Side-chain swaps in a minibinder against ribosomal protein L18e

The target was the archaeal 50S ribosomal protein L18e.

Target sequence: MKEKKENKNSKSAFWERAFSLLQKPRRSKKGMNLSRLSSITKEGDTVLVTDKLLGSGKMTHKLTIACDRFSASASALLKKAGCKVQSIAQLRKENPKGTGVMLVK

Starting binder, 74 residues: SEEEEELERELRRLRREFIRIFRELMRKTRSPELRREYAEYFGGLFRELPDDPEALRMIIRSMKLEIEEVEEEQ

A model of the two together, with the target as the first chain:
């Protein structure tokens, strides 16, 4: 059993998976563009994005997005689409079990 | 009540669908390492499945996306 420092989600399969994905090497991550994010989500979803959000493509609906890495253009486009953007730490504080959160990689 | 009975029926249906889709994901995942990651994650979620249909639908949608990725990458 692997133990994560400061991680209080030992009872949460969601957060264990999320931190595992966050720890993967950046060279193995291709980035998440807004069109892909739009295509895999629905209006009103809460999502945790473990990759960098890129400013290419279009966001077609409103999401609550927890992500710590954005291109400057991605951040601006998400705000214009009416999405709520927050840190991953903030999401963990508000939702320790991760219930109802879509994990996107 | 009728509303409670409908909710219970929907939760049972969604739980059965979860199991069916999970078996499909495991069957289609060739990498032993990736199969273990999926079993740990979705197995863990199954032990704590929410009594909320929307949350269950989101989990099922997540598994379907993993199936699509596995089918494309393998």

All structures and changes in binding described here were computed rather than measured.

The swap L65V, in the binder's third helix, was predicted to benefit binding relative to the starting sequence. Leucine had rested against the target's I40 and M102, whereas valine kept only the contact with I40. A compact hydrophobic group may have fitted more comfortably here, although the lost contact alone did not explain a gain. This variant became the parent sequence.

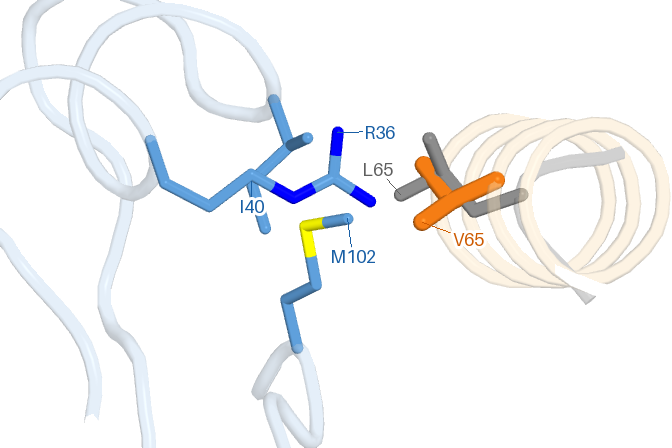
L65V beside target residues R36, I40 and M102, with the old side chain in gray, the new one in orange and the target's residues in blue. In every panel, a dashed line is a polar contact in that particular model; a bond that most other predictions lack is treated as absent in the text.

For E48A, in the second helix, the computed verdict was little change. The glutamate had only grazed the target's K11, S12 and A13, and alanine made no lasting contact. The binder's L45 also lost its packing against A13. In this pose the glutamate apparently contributed little, and the parent sequence was retained.

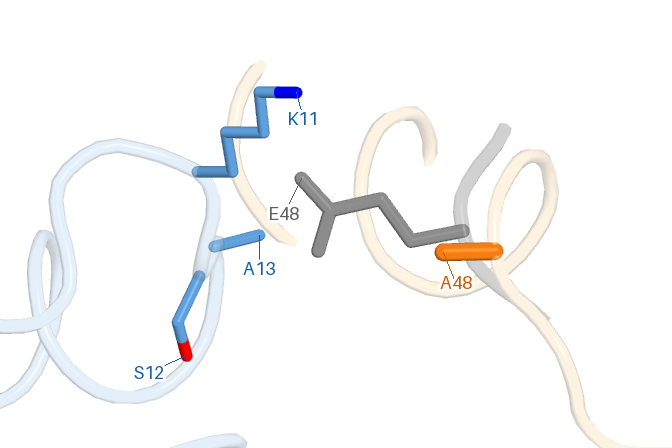
E48A near target residues K11, S12 and A13.

Together, E40D and E66K sharply decreased the predicted affinity. In the second helix, E40 had lain near the like-charged E16 of the target, while in the third, E66 had formed a salt bridge with the target's K105. The variant could not be placed reliably on the target and was dropped. Turning a lysine's acidic partner into another lysine was a plausible cause, but the two swaps were not separated.

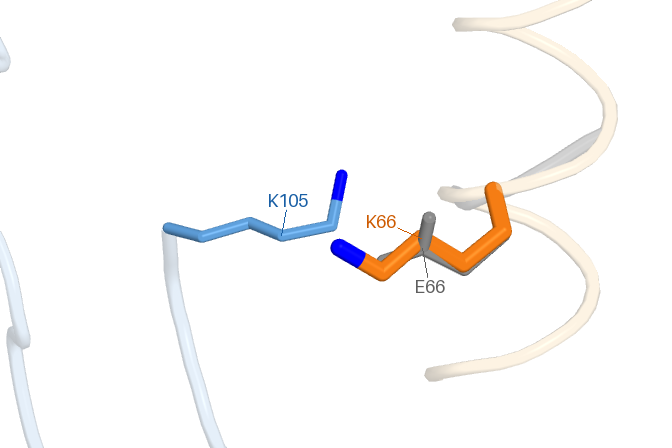
E66K and the target's K105, with the variant laid onto the parent's pose.

Against the parent sequence, E37Y with G44I was predicted to make a far poorer binder. Both lay in the second helix, where E37 had paired with the target's R17 and G44 had just brushed A13. No dependable pose emerged, and neither swap was kept. Tyrosine removed the charge opposite the arginine, and isoleucine added bulk where there may have been little room, so either could have been responsible.

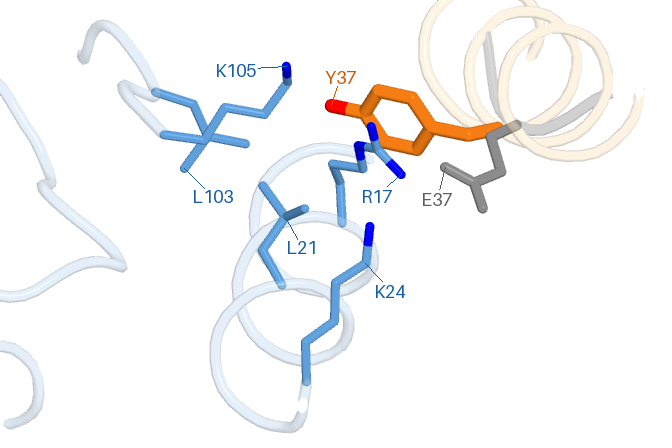
E37Y, laid onto the parent's pose, among target residues R17, L21, K24, L103 and K105.

The swap G43L seemed, in the model, to help binding. Neither glycine nor leucine at this second-helix position made a steady contact with the target, so the contacts offered no explanation. Leucine favors a helix much more than glycine does, and it may have steadied the segment carrying the binder's Y41 and L45. G43L joined L65V in the parent sequence.

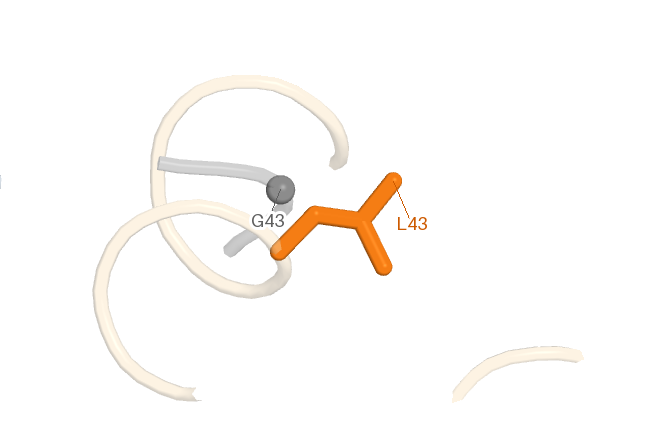
G43L, with no target residue close enough to be drawn.

Relative to that parent, E69D was expected to be neutral for binding. Glutamate at this third-helix position had formed salt bridges with the target's R36 and K105, and aspartate preserved both. The charge therefore seemed to matter more than the exact reach of the side chain. The parent kept its glutamate.

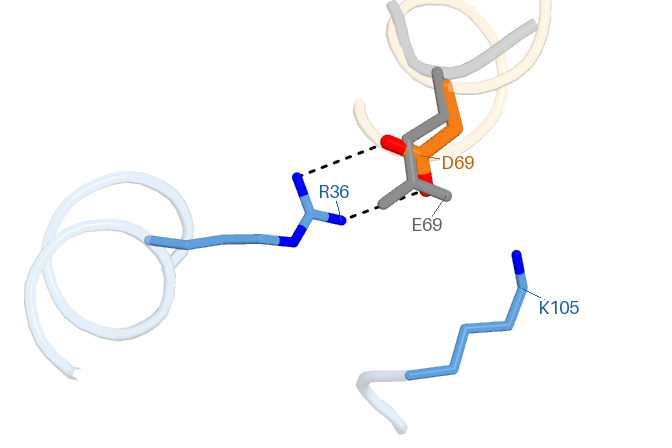
E69D with target residues R36 and K105.

With Y38W and E69L, predicted binding worsened greatly. In the second helix, tryptophan settled against the target's R17, where tyrosine had only skirted R17 and K105. Leucine at 69 gave up the salt bridges to R36 and K105 and instead lay loosely by the target's R17 and L21, suggesting that the binder had shifted. The binder's E66 lost its bridge to K105 as well. The broken charge pairs were a likely cause, though a role for the bulky tryptophan could not be excluded, and the variant was set aside.

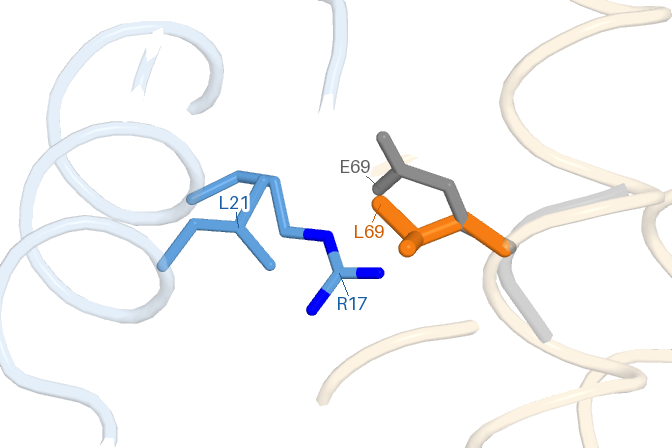
E69L near target residues R17 and L21, with the old binder laid onto the new pose.

The L45F swap greatly lowered the binder's computed affinity. From the second helix, leucine had packed against A13 and F14 on a helix of the target, but phenylalanine made only slight contact with A13. Elsewhere the binder's E37 gained a salt bridge to the target's K24, and its Y41 came to rest on F14, without making up the loss. The rigid ring probably could not occupy the space that suited a branched aliphatic chain, and leucine stayed.

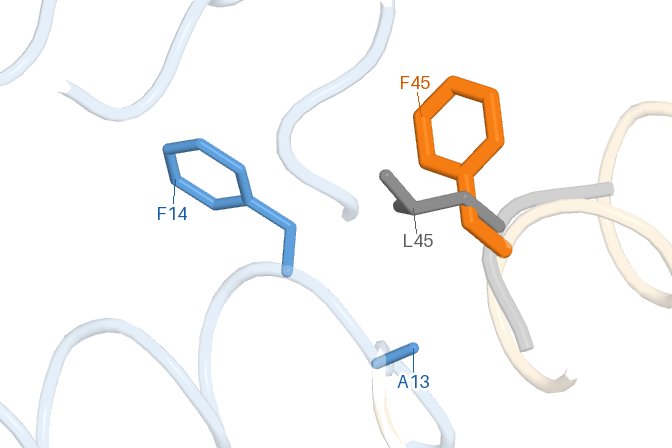
L45F beside target residues A13 and F14.

E48R was predicted to leave the binder much poorer than the parent sequence. In this parent, unlike the one in which alanine had been tried, E48 lay against the target's S12 and A13 and made a hydrogen bond to the backbone of A13. Arginine lost these interactions and merely skimmed the target's K11. A carboxylate can accept a hydrogen bond from a backbone amide, whereas arginine cannot, and its positive charge was probably unwelcome near a lysine. The swap was not kept.

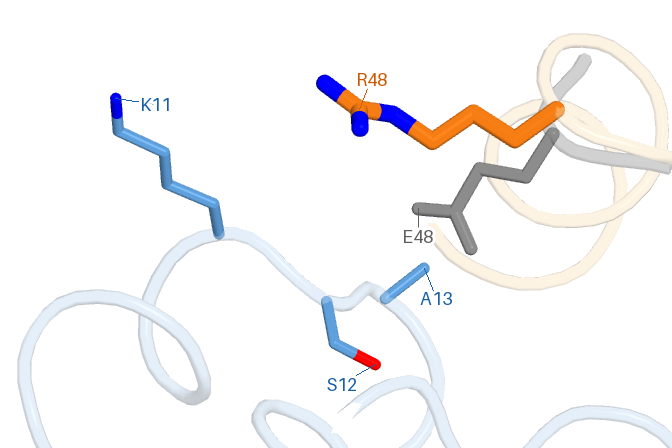
E48R near target residues K11, S12 and A13.

The pair E48I and L49I appeared to hurt modelled binding severely. Isoleucine at 48 had no polar group to maintain the hydrogen bond to the target's A13, while L49, in the loop after the second helix, had been in only marginal contact with the target's T99. The variant had no trustworthy pose and was discarded. Loss of the hydrogen bond was a reasonable suspect, but neither swap was tested alone.

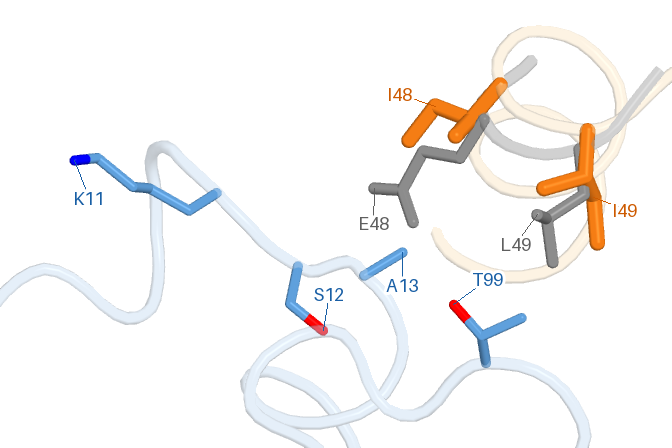
E48I and L49I, laid onto the parent's pose, with target residues K11, S12, A13 and T99.

E54K with S62Q, both in the third helix, was judged likely to be neutral for binding. Position 54 stayed clear of the target with either charge. Serine at 62 had scarcely reached the target's M102, whereas the longer glutamine packed against it and hydrogen-bonded to the backbone of V101 and L103. These additions brought no net predicted gain, perhaps because fixing a flexible polar side chain and stripping it of water carries a cost. The parent sequence was unchanged.

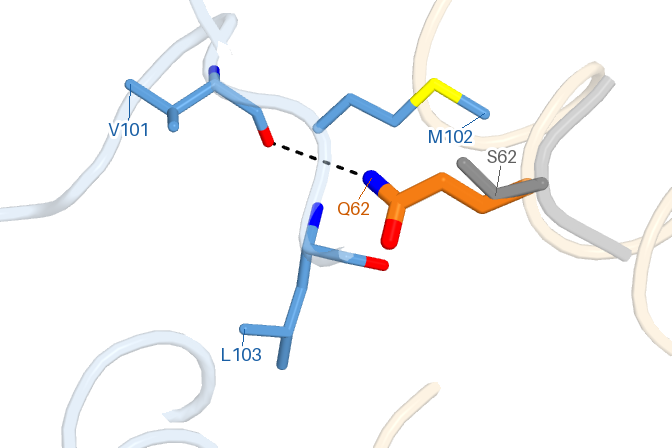
S62Q beside target residues V101, M102 and L103.

For Y38F with L49H, the computed verdict was improved binding. Phenylalanine kept a light touch on the target's R17 but lost the one that tyrosine had made with K105. In the binder's loop, histidine packed against the target's T99, which leucine had hardly reached. A flat, partly polar ring may have suited that threonine, although the benefit could not be assigned to either swap alone. Both were carried into the parent sequence.

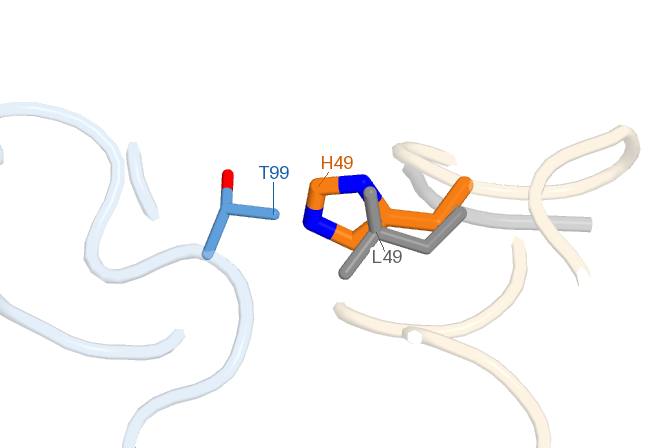
L49H beside the target's T99.

The Y41F swap caused a large fall in predicted affinity. Tyrosine, in the second helix, had packed against the target's A13, R17 and L103, and with phenylalanine no convincing pose was found. Since only the hydroxyl group had been removed, that group appeared important, perhaps because it suited the partly polar surroundings of the arginine. No hydrogen bond had been identified for it, so the contacts did not account for the size of the effect. Tyrosine was retained.

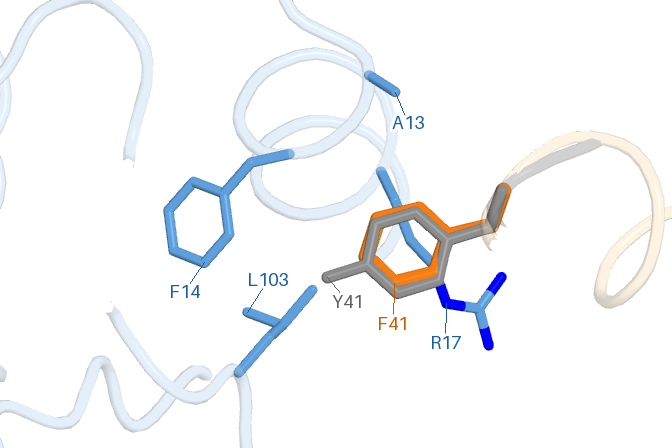
Y41F, laid onto the parent's pose, among target residues A13, F14, R17 and L103.

Against the parent sequence, E40R with E54K was predicted to leave binding essentially unchanged. Arginine at 40 turned a like-charge encounter with the target's E16 into a salt bridge, and position 54 again made no stable contact. Meanwhile the binder's E69 lost its packing against the target's R36. The new charge pair may have been too exposed to water to be worth much, or may have been offset by that loss. Neither swap was adopted.

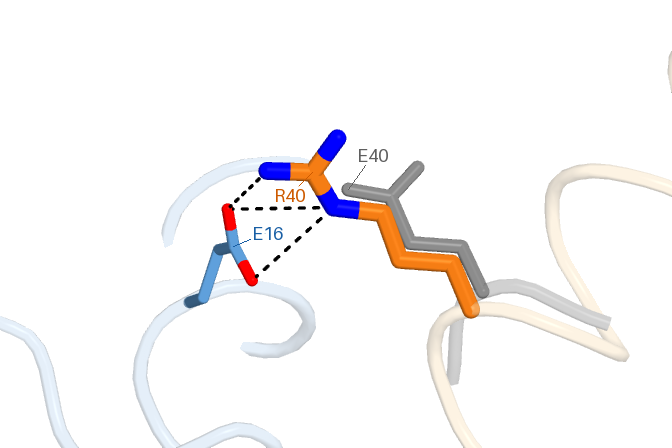
E40R with the target's E16.

In the model, S62D with E66L seemed to hurt binding badly. S62 had lain at the fringe of the target's M102, and E66 had paired with K105. The variant yielded no reliable pose and was rejected. Aspartate brought a charge next to a hydrophobic side chain, while leucine removed the lysine's partner. This echoed the variant containing E66K, but in both cases another swap might have shared the blame.

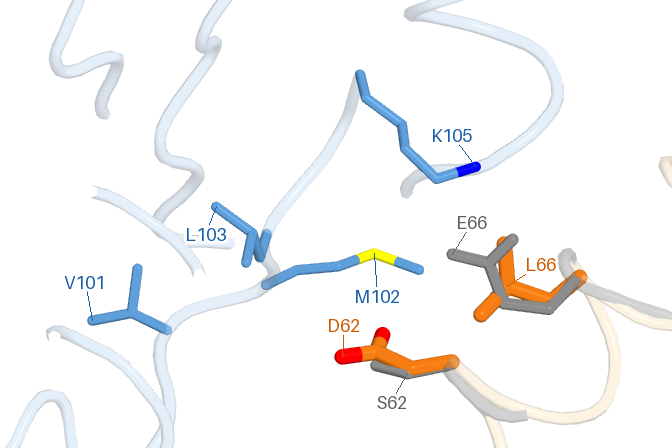
S62D and E66L, laid onto the parent's pose, with target residues V101, M102, L103 and K105.

G44A with E48R was expected to be strongly detrimental relative to the parent sequence. Alanine at 44 brushed the target's A13 much as glycine had. Arginine at 48 gave up the contact with S12 and the backbone hydrogen bond to A13, and lay near the target's like-charged K97. The binder's L45 also lost its packing on F14, and E69 its packing on R36. Because E48R had been very damaging alone in the previous parent, it could have accounted for this result, leaving the effect of G44A unknown. Both were dropped.

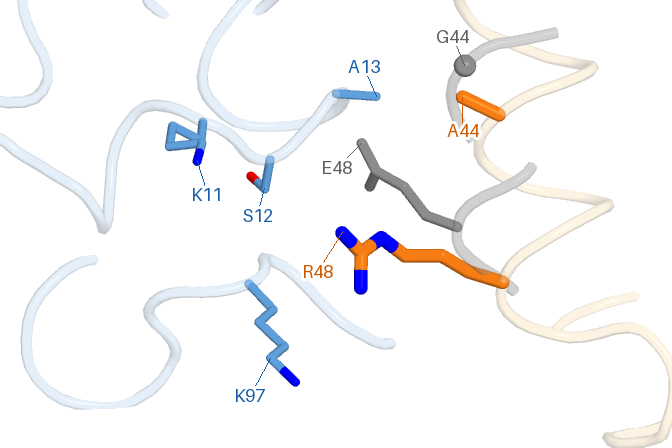
E48R and G44A with target residues K11, S12, A13 and K97.

For E48D, predicted binding held steady. Aspartate no longer packed against the target's S12 but preserved the hydrogen bond to the backbone of A13, and the binder's R61 gained a contact with the target's M102. A shorter carboxylate evidently could do the main job of the glutamate, which nonetheless remained in the parent sequence.

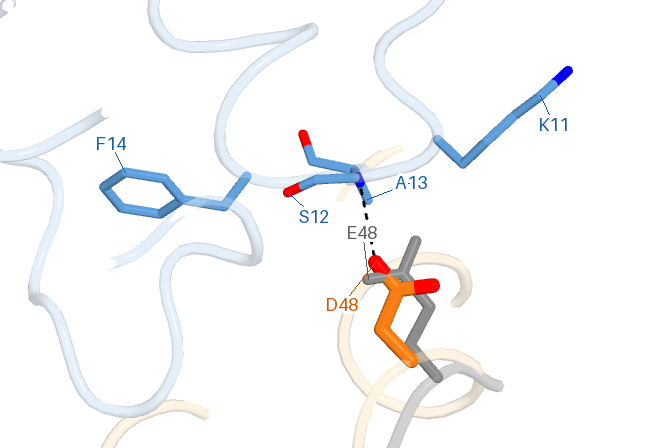
E48D near target residues K11, S12, A13 and F14.

The E48S swap steeply reduced the computed affinity. Serine made no persistent contact, losing both the packing on the target's S12 and the hydrogen bond to A13. It was probably too short, and lacked the charge that suits backbone amides near the start of a helix. The earlier tolerance of alanine was consistent with this reading, since the glutamate in that parent had not yet formed the hydrogen bond. Serine was not kept.

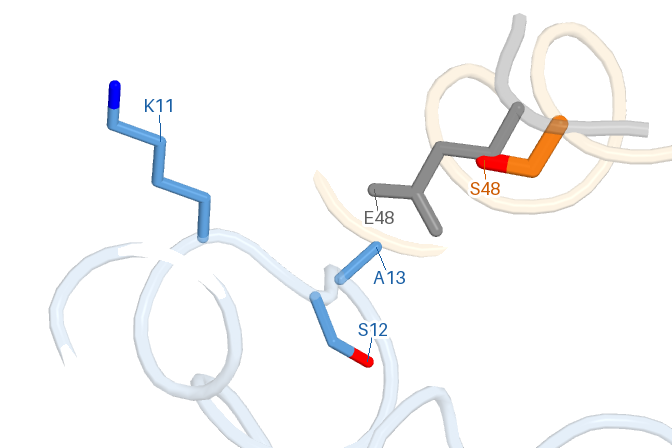
E48S near target residues K11, S12 and A13.

The best design overall carried Y38F, G43L, L49H and L65V. It had a confidently modelled interface and was predicted to bind far better than the starting binder.

Final sequence: SEEEEELERELRRLRREFIRIFRELMRKTRSPELRREFAEYFLGLFREHPDDPEALRMIIRSMKVEIEEVEEEQ

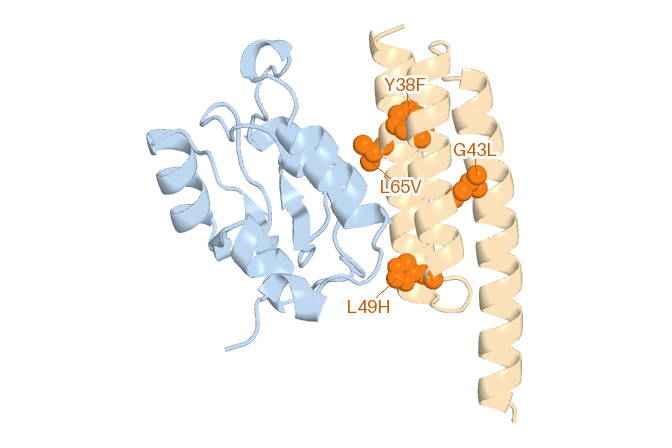
The final complex, with the target in pale blue, the binder in pale orange and the side chains that differ from the start as orange spheres.

The predictions favored a binder with closely fitted packing residues and acidic partners for the target's basic groups. On the second helix, they called for tyrosine at 41 against the target's A13, R17 and L103, and leucine at 45 against A13 and F14, with phenylalanine a poor substitute at either. Position 48 needed glutamate or aspartate once its hydrogen bond to the backbone of A13 had formed. On the third helix, valine was preferred to leucine at 65, against the target's I40. Leucine was preferred to glycine at 43, away from the target, and phenylalanine at 38 with histidine at 49 was favored as a pair.

The modelled charge pairs joined the binder's E37 to the target's R17, E66 to K105, and E69 to R36 and K105, with aspartate also acceptable at 69. Every variant that removed one of these charges fared much worse, although each carried another swap too. The binder's M58 against M102, R61 paired with D45 and E73 paired with K30 also served the interface but were never varied. The predictions thus argued against sacrificing the acidic anchors, enlarging L45 to a ring or removing the hydroxyl of Y41, and showed no net reward for the variants that added polar contacts at 40 or 62.